Editing a nanobody against a HEPN domain protein

The target is a HEPN domain-containing protein from Betaproteobacteria: MKSALDLARRYLELADRDIVAFSKMKDDPDFHATTTCFHAQQGIEKCLKAVLVLHGIAFRKTHDLDELVDLLIARQIPHPFESTTLSVMNPYAVLLRYEDIEFAGVTPAEADKIVALVRRWAGEVVK

The starting nanobody, numbered sequentially rather than by an antibody scheme, is: QVQLAESGGGLVQPGGSLRLSCSASGGTSSIWVMGWYRQAPGKQRELVASINIRGGDLTNYADSVKGRFTISRDNVEKRVYLEMNNLKPEDTAVYYCNALDEDDNYWGQGTQVTVSS

A model of the two together, with the target as the first chain:
């Protein structure tokens, strides 16, 4: 049986796969920003899930970062960001499904700041 | 299950102004983004403006409308507005409201805007 810490570390490992992909793409103009920021969103999502799992907090299958942050708030888990800071990343989880919308969003450089903030926090919580 | 209703279109002279409104009903609590698109006859539908509903009201505008159009939202309702100033004949199109959530993107029926002298 895997411990909460083992599961949390697994989520961080998966987050880091997306963060590495994002880091390689963010400064390359050949990648569409939607594809680049999809990996940023996935990295952030998995960092949040790692911390939730560590604290034994259940969550539904979702990409909604606001919902995951609401769980942190409800259980009074310290975190260094407002939910609105992360909310701007939500569309990137699903934008690749659609060809009929353009989307206002953050630049890869803005996404990088959010990723770095969340990843550092998750790493300090999940040792 | 999200339903969108547009209003405010019409005929206006060049240099005039219009305000479009879009209201969302149904399962609206999870909407992430709302926006306006337009389609002129024989052209592809294009983004006009969008606003993040849950993320600090981040906005984006097509280059052709920057400085003339403003997207905003109602603080207490799931309603967005497009304020269109200094209208030009090139702005003539059907304007569509769009909303995006985790599950789908949703379209209104459209409202005609005609800019003609």

All structures and binding outcomes here are computed predictions, not measurements.

What happens if we change the binder's CDR3 glutamate 102 to threonine and aspartate 103 to phenylalanine? The candidate scores far below its parent, the best design so far, and is dropped. Glu102 had formed a salt bridge with target Arg60 and hydrogen bonds with target Thr62, His63 and Arg97, while Asp103 only grazed the surface. The candidate cannot be placed reliably, so its new contacts are unknown.

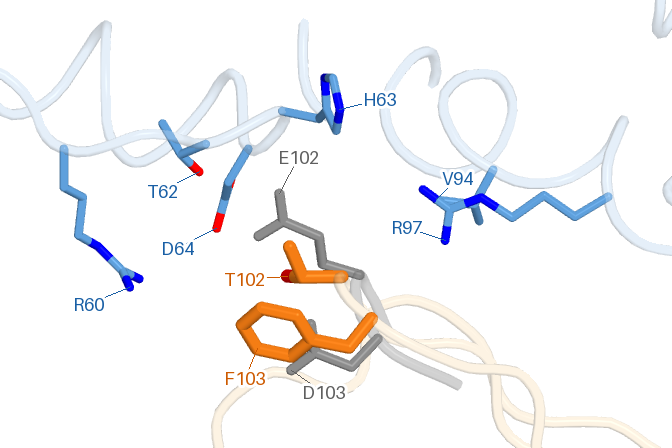
Glutamate 102 to threonine and aspartate 103 to phenylalanine, with old side chains gray, new ones orange, and target residues including Arg60 and Arg97 blue. Here and below, any dashes link polar atoms that lie close in one sampled model; the discussion ignores those that don't recur across predictions.

What about glutamate 102 to threonine alone? This is predicted to weaken binding greatly, and the parent stays. Threonine rests against target Asp64 but makes none of glutamate's polar links, and binder Trp32 loses its hydrogen bond to that aspartate. A short, neutral side chain apparently cannot replace the long acidic one.

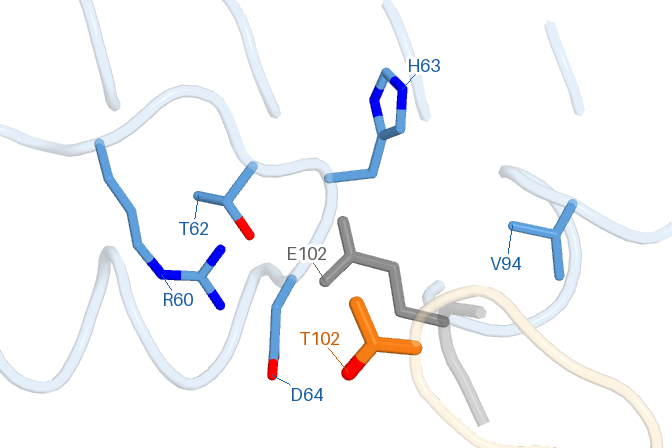
Glutamate 102 to threonine near target Arg60, Thr62 and Asp64.

Suppose we change serine 30 to arginine in CDR1 and asparagine 52 to isoleucine in CDR2? The pair is predicted to stabilize the complex, and this candidate becomes the parent. Ser30 had no lasting contact, whereas arginine forms salt bridges with target Asp64, Asp66 and Asp70. Asn52 only brushed target Val88 and Phe103, whereas isoleucine nestles against both. Each edit suits its patch, one acidic and one hydrophobic, but we cannot divide the credit.

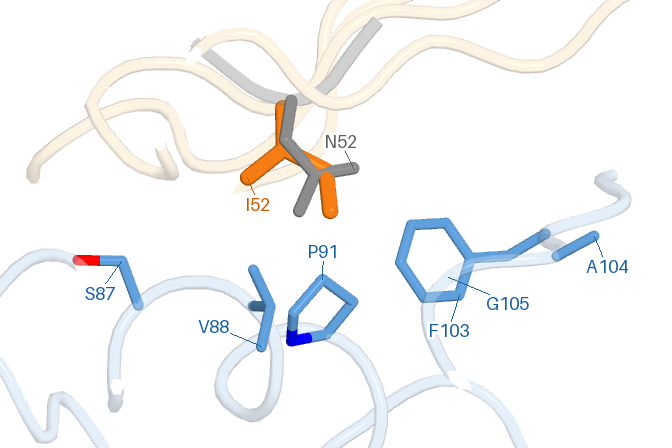
Asparagine 52 to isoleucine beside target Val88, Pro91 and Phe103.

How does CDR3 respond to aspartate 101 to valine with aspartate 104 to isoleucine? Predicted affinity is much lower, so neither is kept. Both positions have marginal contact at most, before and after. Elsewhere, binder Glu102 loses its hydrogen bond to target Thr62 and approaches the like-charged target Asp64, while binder Leu100 slips off target Tyr98. Perhaps one or both aspartates help shape the loop.

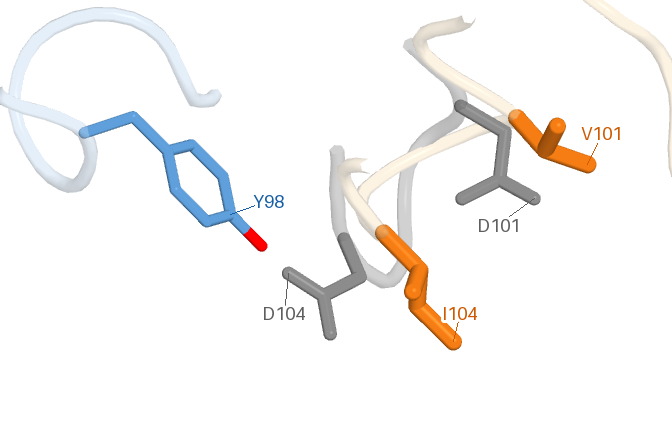
Aspartate 101 to valine and aspartate 104 to isoleucine, with target Tyr98.

What does isoleucine 53 to methionine do in CDR2? It is predicted to strengthen binding and joins the parent. Neither side chain holds a contact with the target. Neighboring binder Arg54 now leans on target Thr84, and binder Trp32 gives up its hydrogen bond to target Asp64, but these shifts do not clearly explain the gain.

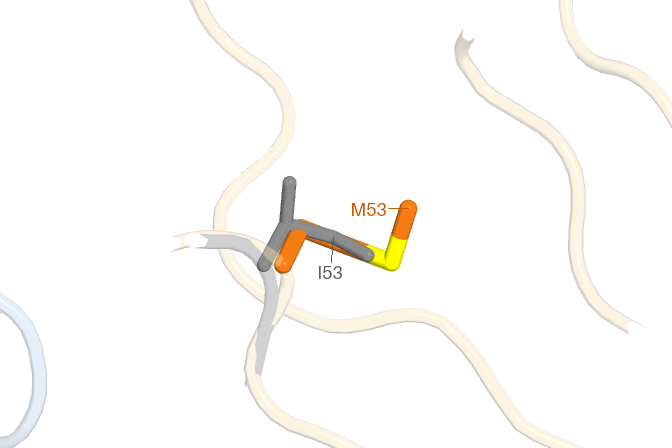
Isoleucine 53 to methionine, with no target residue near enough to draw.

What follows from changing arginine 30 to asparagine? The candidate scores about level with the parent, which keeps arginine. Salt bridges to target Asp64 and Asp70 give way to a hydrogen bond with Asp64, and binder Trp32 regains its own bond there. A neutral hydrogen bond donor seems able to serve this acidic patch too.

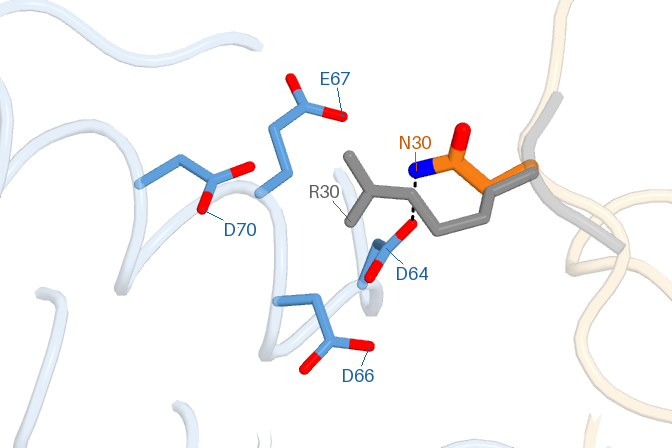
Arginine 30 to asparagine beside target Asp64, Asp66 and Asp70.

And if we reverse a charge, taking binder glutamate 102 to arginine? The candidate underperforms in silico and is set aside. Arginine finds a salt bridge with target Glu67, but it brings positive charge near target Arg60 and forfeits glutamate's hydrogen bonds. The new pairing probably does not repay the lost network.

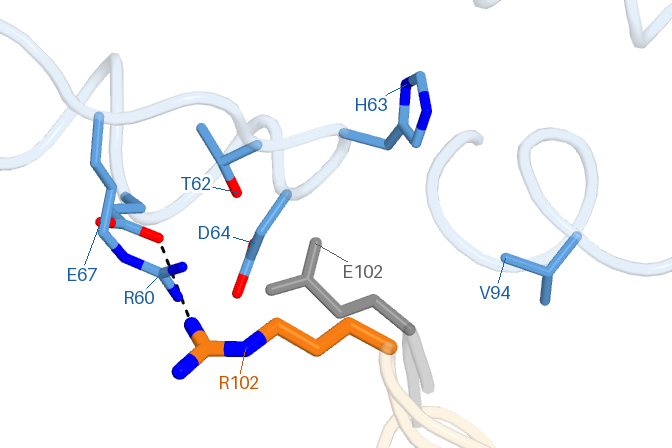
Glutamate 102 to arginine, with target Arg60, Thr62 and Glu67.

How do isoleucine 52 to methionine and aspartate 104 to tryptophan fare together? Predicted affinity is about the same, and neither is adopted. Methionine retains isoleucine's contacts with target Pro91 and Phe103 while trading Val88 for Ser87, suggesting some latitude in hydrophobic shape. Tryptophan, like the aspartate before it, only skims target Tyr98.

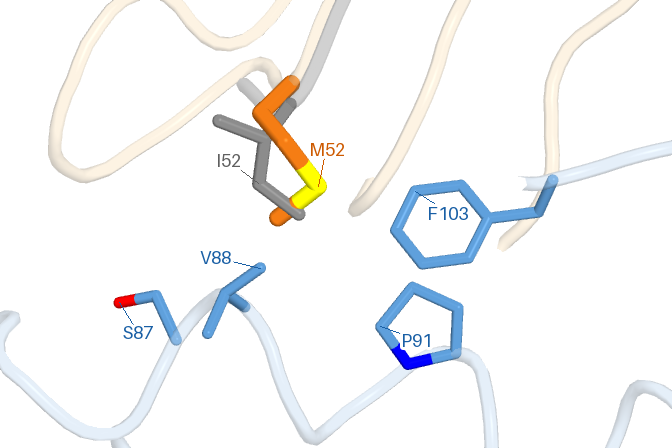
Isoleucine 52 to methionine among target Ser87, Val88, Pro91 and Phe103.

What would you expect from arginine 54 to valine with leucine 100 to tyrosine? The pair is predicted to destabilize the complex and is discarded. Valine loses arginine's salt bridges to target Asp66 and Asp70. In CDR3, tyrosine covers the same target residues as leucine: Pro91, Val94, Tyr98 and Ile101. The lost charge, the bulkier ring or both could be responsible.

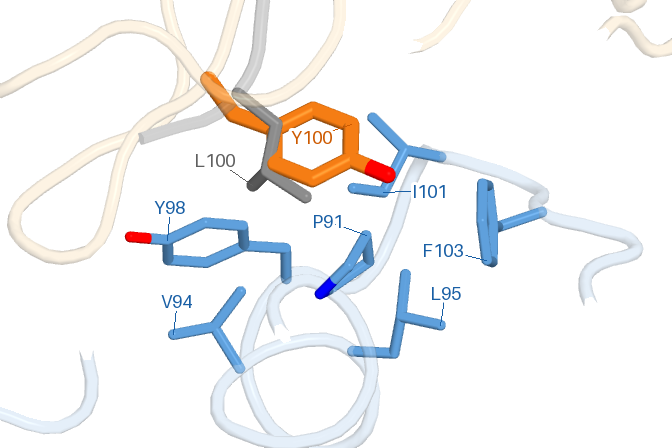
Leucine 100 to tyrosine against target Pro91, Val94, Tyr98 and Ile101.

What if we instead change leucine 100 to glycine, on its own? This scores far below the parent, so leucine stays. Glycine has no side chain to fill that hydrophobic patch and keeps only a faint contact with target Tyr98. Binder Asn105 also comes away from target Ile101. Lost nonpolar packing is the likely cost, possibly with added loop flexibility.

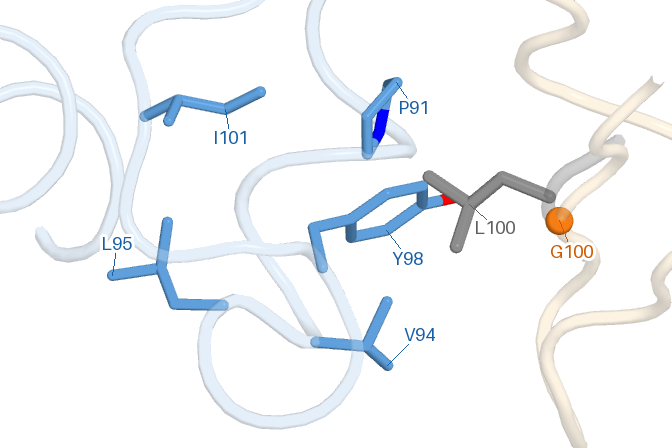
Leucine 100 to glycine, with target Pro91, Val94, Tyr98 and Ile101.

Where do arginine 30 to leucine and leucine 100 to lysine take us? The candidate underperforms heavily in silico and goes no further. No dependable bound structure emerges, so we reason from the parent. Leucine cannot form salt bridges with target Asp64 and Asp70, and lysine would bring a charge to the nonpolar patch around target Pro91. Either could contribute.

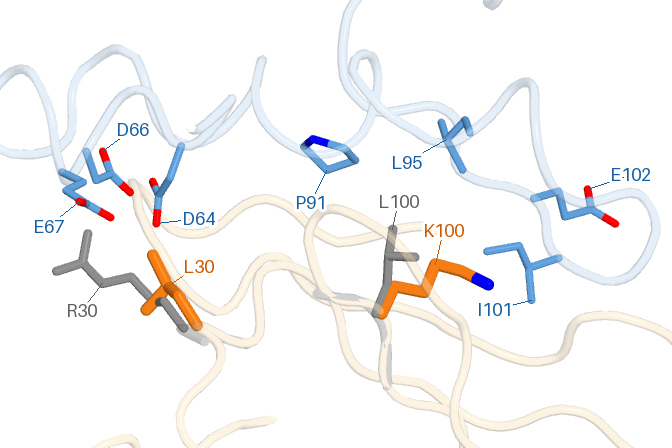
Arginine 30 to leucine and leucine 100 to lysine, laid onto the parent's pose, with target Asp64, Asp66, Pro91 and Ile101.

What comes of valine 33 to isoleucine in CDR1 with aspartate 57 to serine in CDR2? Predicted binding is essentially unchanged, and the parent stands. Isoleucine lies against target Pro91 and Phe103 just as valine did, and binder position 57 engages the target in neither form.

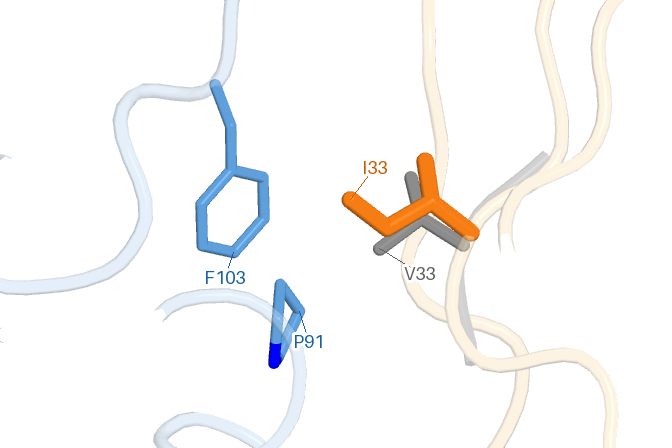
Valine 33 to isoleucine beside target Pro91 and Phe103.

How about tryptophan 32 to threonine together with arginine 54 to tyrosine? This is predicted to destabilize the complex severely, and both edits are left behind. In the parent, Trp32 of CDR1 spreads across target His63, Asp64, Asn90, Pro91 and Val94, while Arg54 pairs with target aspartates. Threonine could hardly cover so much surface, but the edits come together and the candidate's placement is uncertain, so that explanation is tentative.

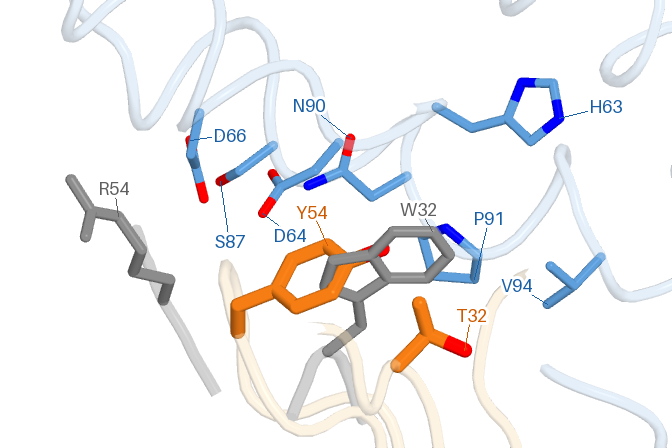
Tryptophan 32 to threonine and arginine 54 to tyrosine, with target His63, Asp66, Asn90 and Pro91.

What is the effect of binder aspartate 103 to glutamate? The candidate scores on a par with the parent and is not taken forward. Both acids only glance off target Arg97 and Tyr98, so the extra length appears to find nothing useful.

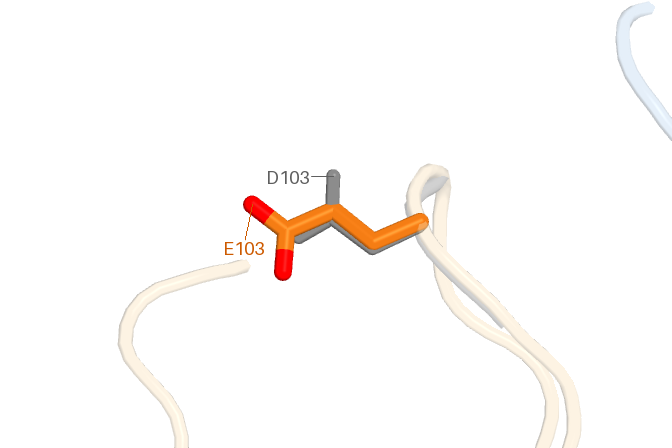
Aspartate 103 to glutamate, with no target residue within drawing range.

What about binder glutamate 102 to lysine? Predicted affinity is lower, and glutamate remains. Lysine makes only fleeting contact with target Glu67, Val94 and Arg97, without the salt bridge to target Arg60 or the hydrogen bonds. Since neutral threonine also loses ground, the common cause is probably the missing glutamate network rather than positive charge alone.

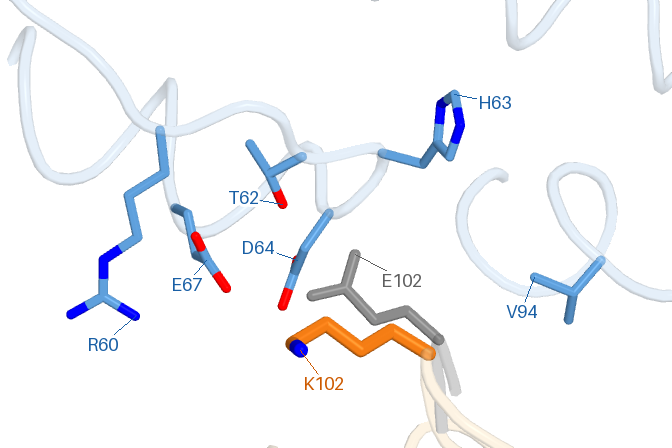
Glutamate 102 to lysine near target Arg60, Glu67 and Val94.

What happens when we change arginine 54 to tryptophan? The complex is predicted to be about as stable, and the parent is retained. The salt bridges from this position disappear, and tryptophan only brushes target Asp66 and Ser87. Meanwhile binder Arg30 settles against target Asp66 and binder Trp32 hydrogen bonds to target Asp64, which may compensate.

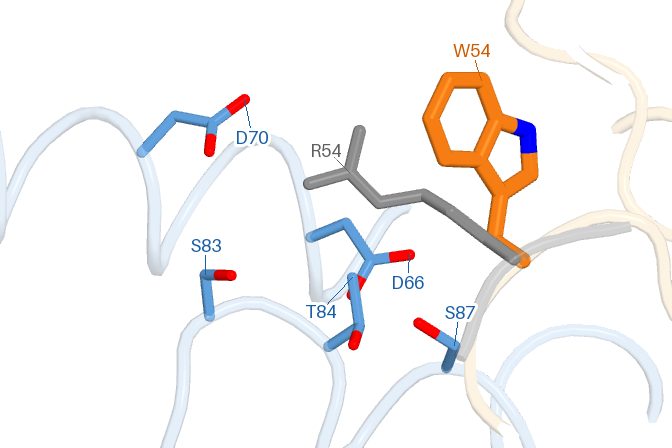
Arginine 54 to tryptophan near target Asp66, Asp70, Thr84 and Ser87.

The best design overall carries serine 30 to arginine, asparagine 52 to isoleucine and isoleucine 53 to methionine, and it scores far above the starting nanobody. Its sequence is: QVQLAESGGGLVQPGGSLRLSCSASGGTSRIWVMGWYRQAPGKQRELVASIIMRGGDLTNYADSVKGRFTISRDNVEKRVYLEMNNLKPEDTAVYYCNALDEDDNYWGQGTQVTVSS

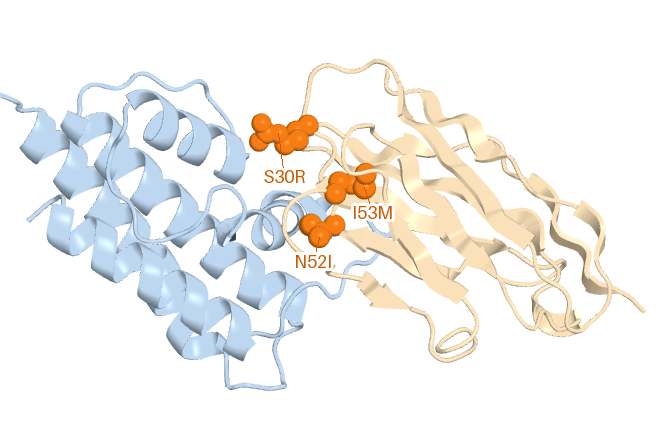
The final complex, with the target pale blue, the binder pale orange and side chains that differ from the start as orange spheres.

So what does this target want from a binder? The predictions most clearly favor glutamate at binder position 102, facing target Arg60, Thr62 and His63, and a hydrophobic side chain such as leucine at 100, facing target Pro91, Val94, Tyr98 and Ile101. With evidence only from paired edits, they also favor the binder's broad Trp32 ring and a nonpolar residue at 52. Toward the target's acidic patch, arginine or asparagine serves at binder position 30, and 54 accepts arginine or tryptophan. Methionine is preferred to isoleucine at 53, for unclear reasons.

In the binder, the predictions argue against making Glu102 short and neutral or positively charged, stripping the side chain from Leu100, or making Asp101 and Asp104 hydrophobic together, even though those aspartates scarcely meet the target.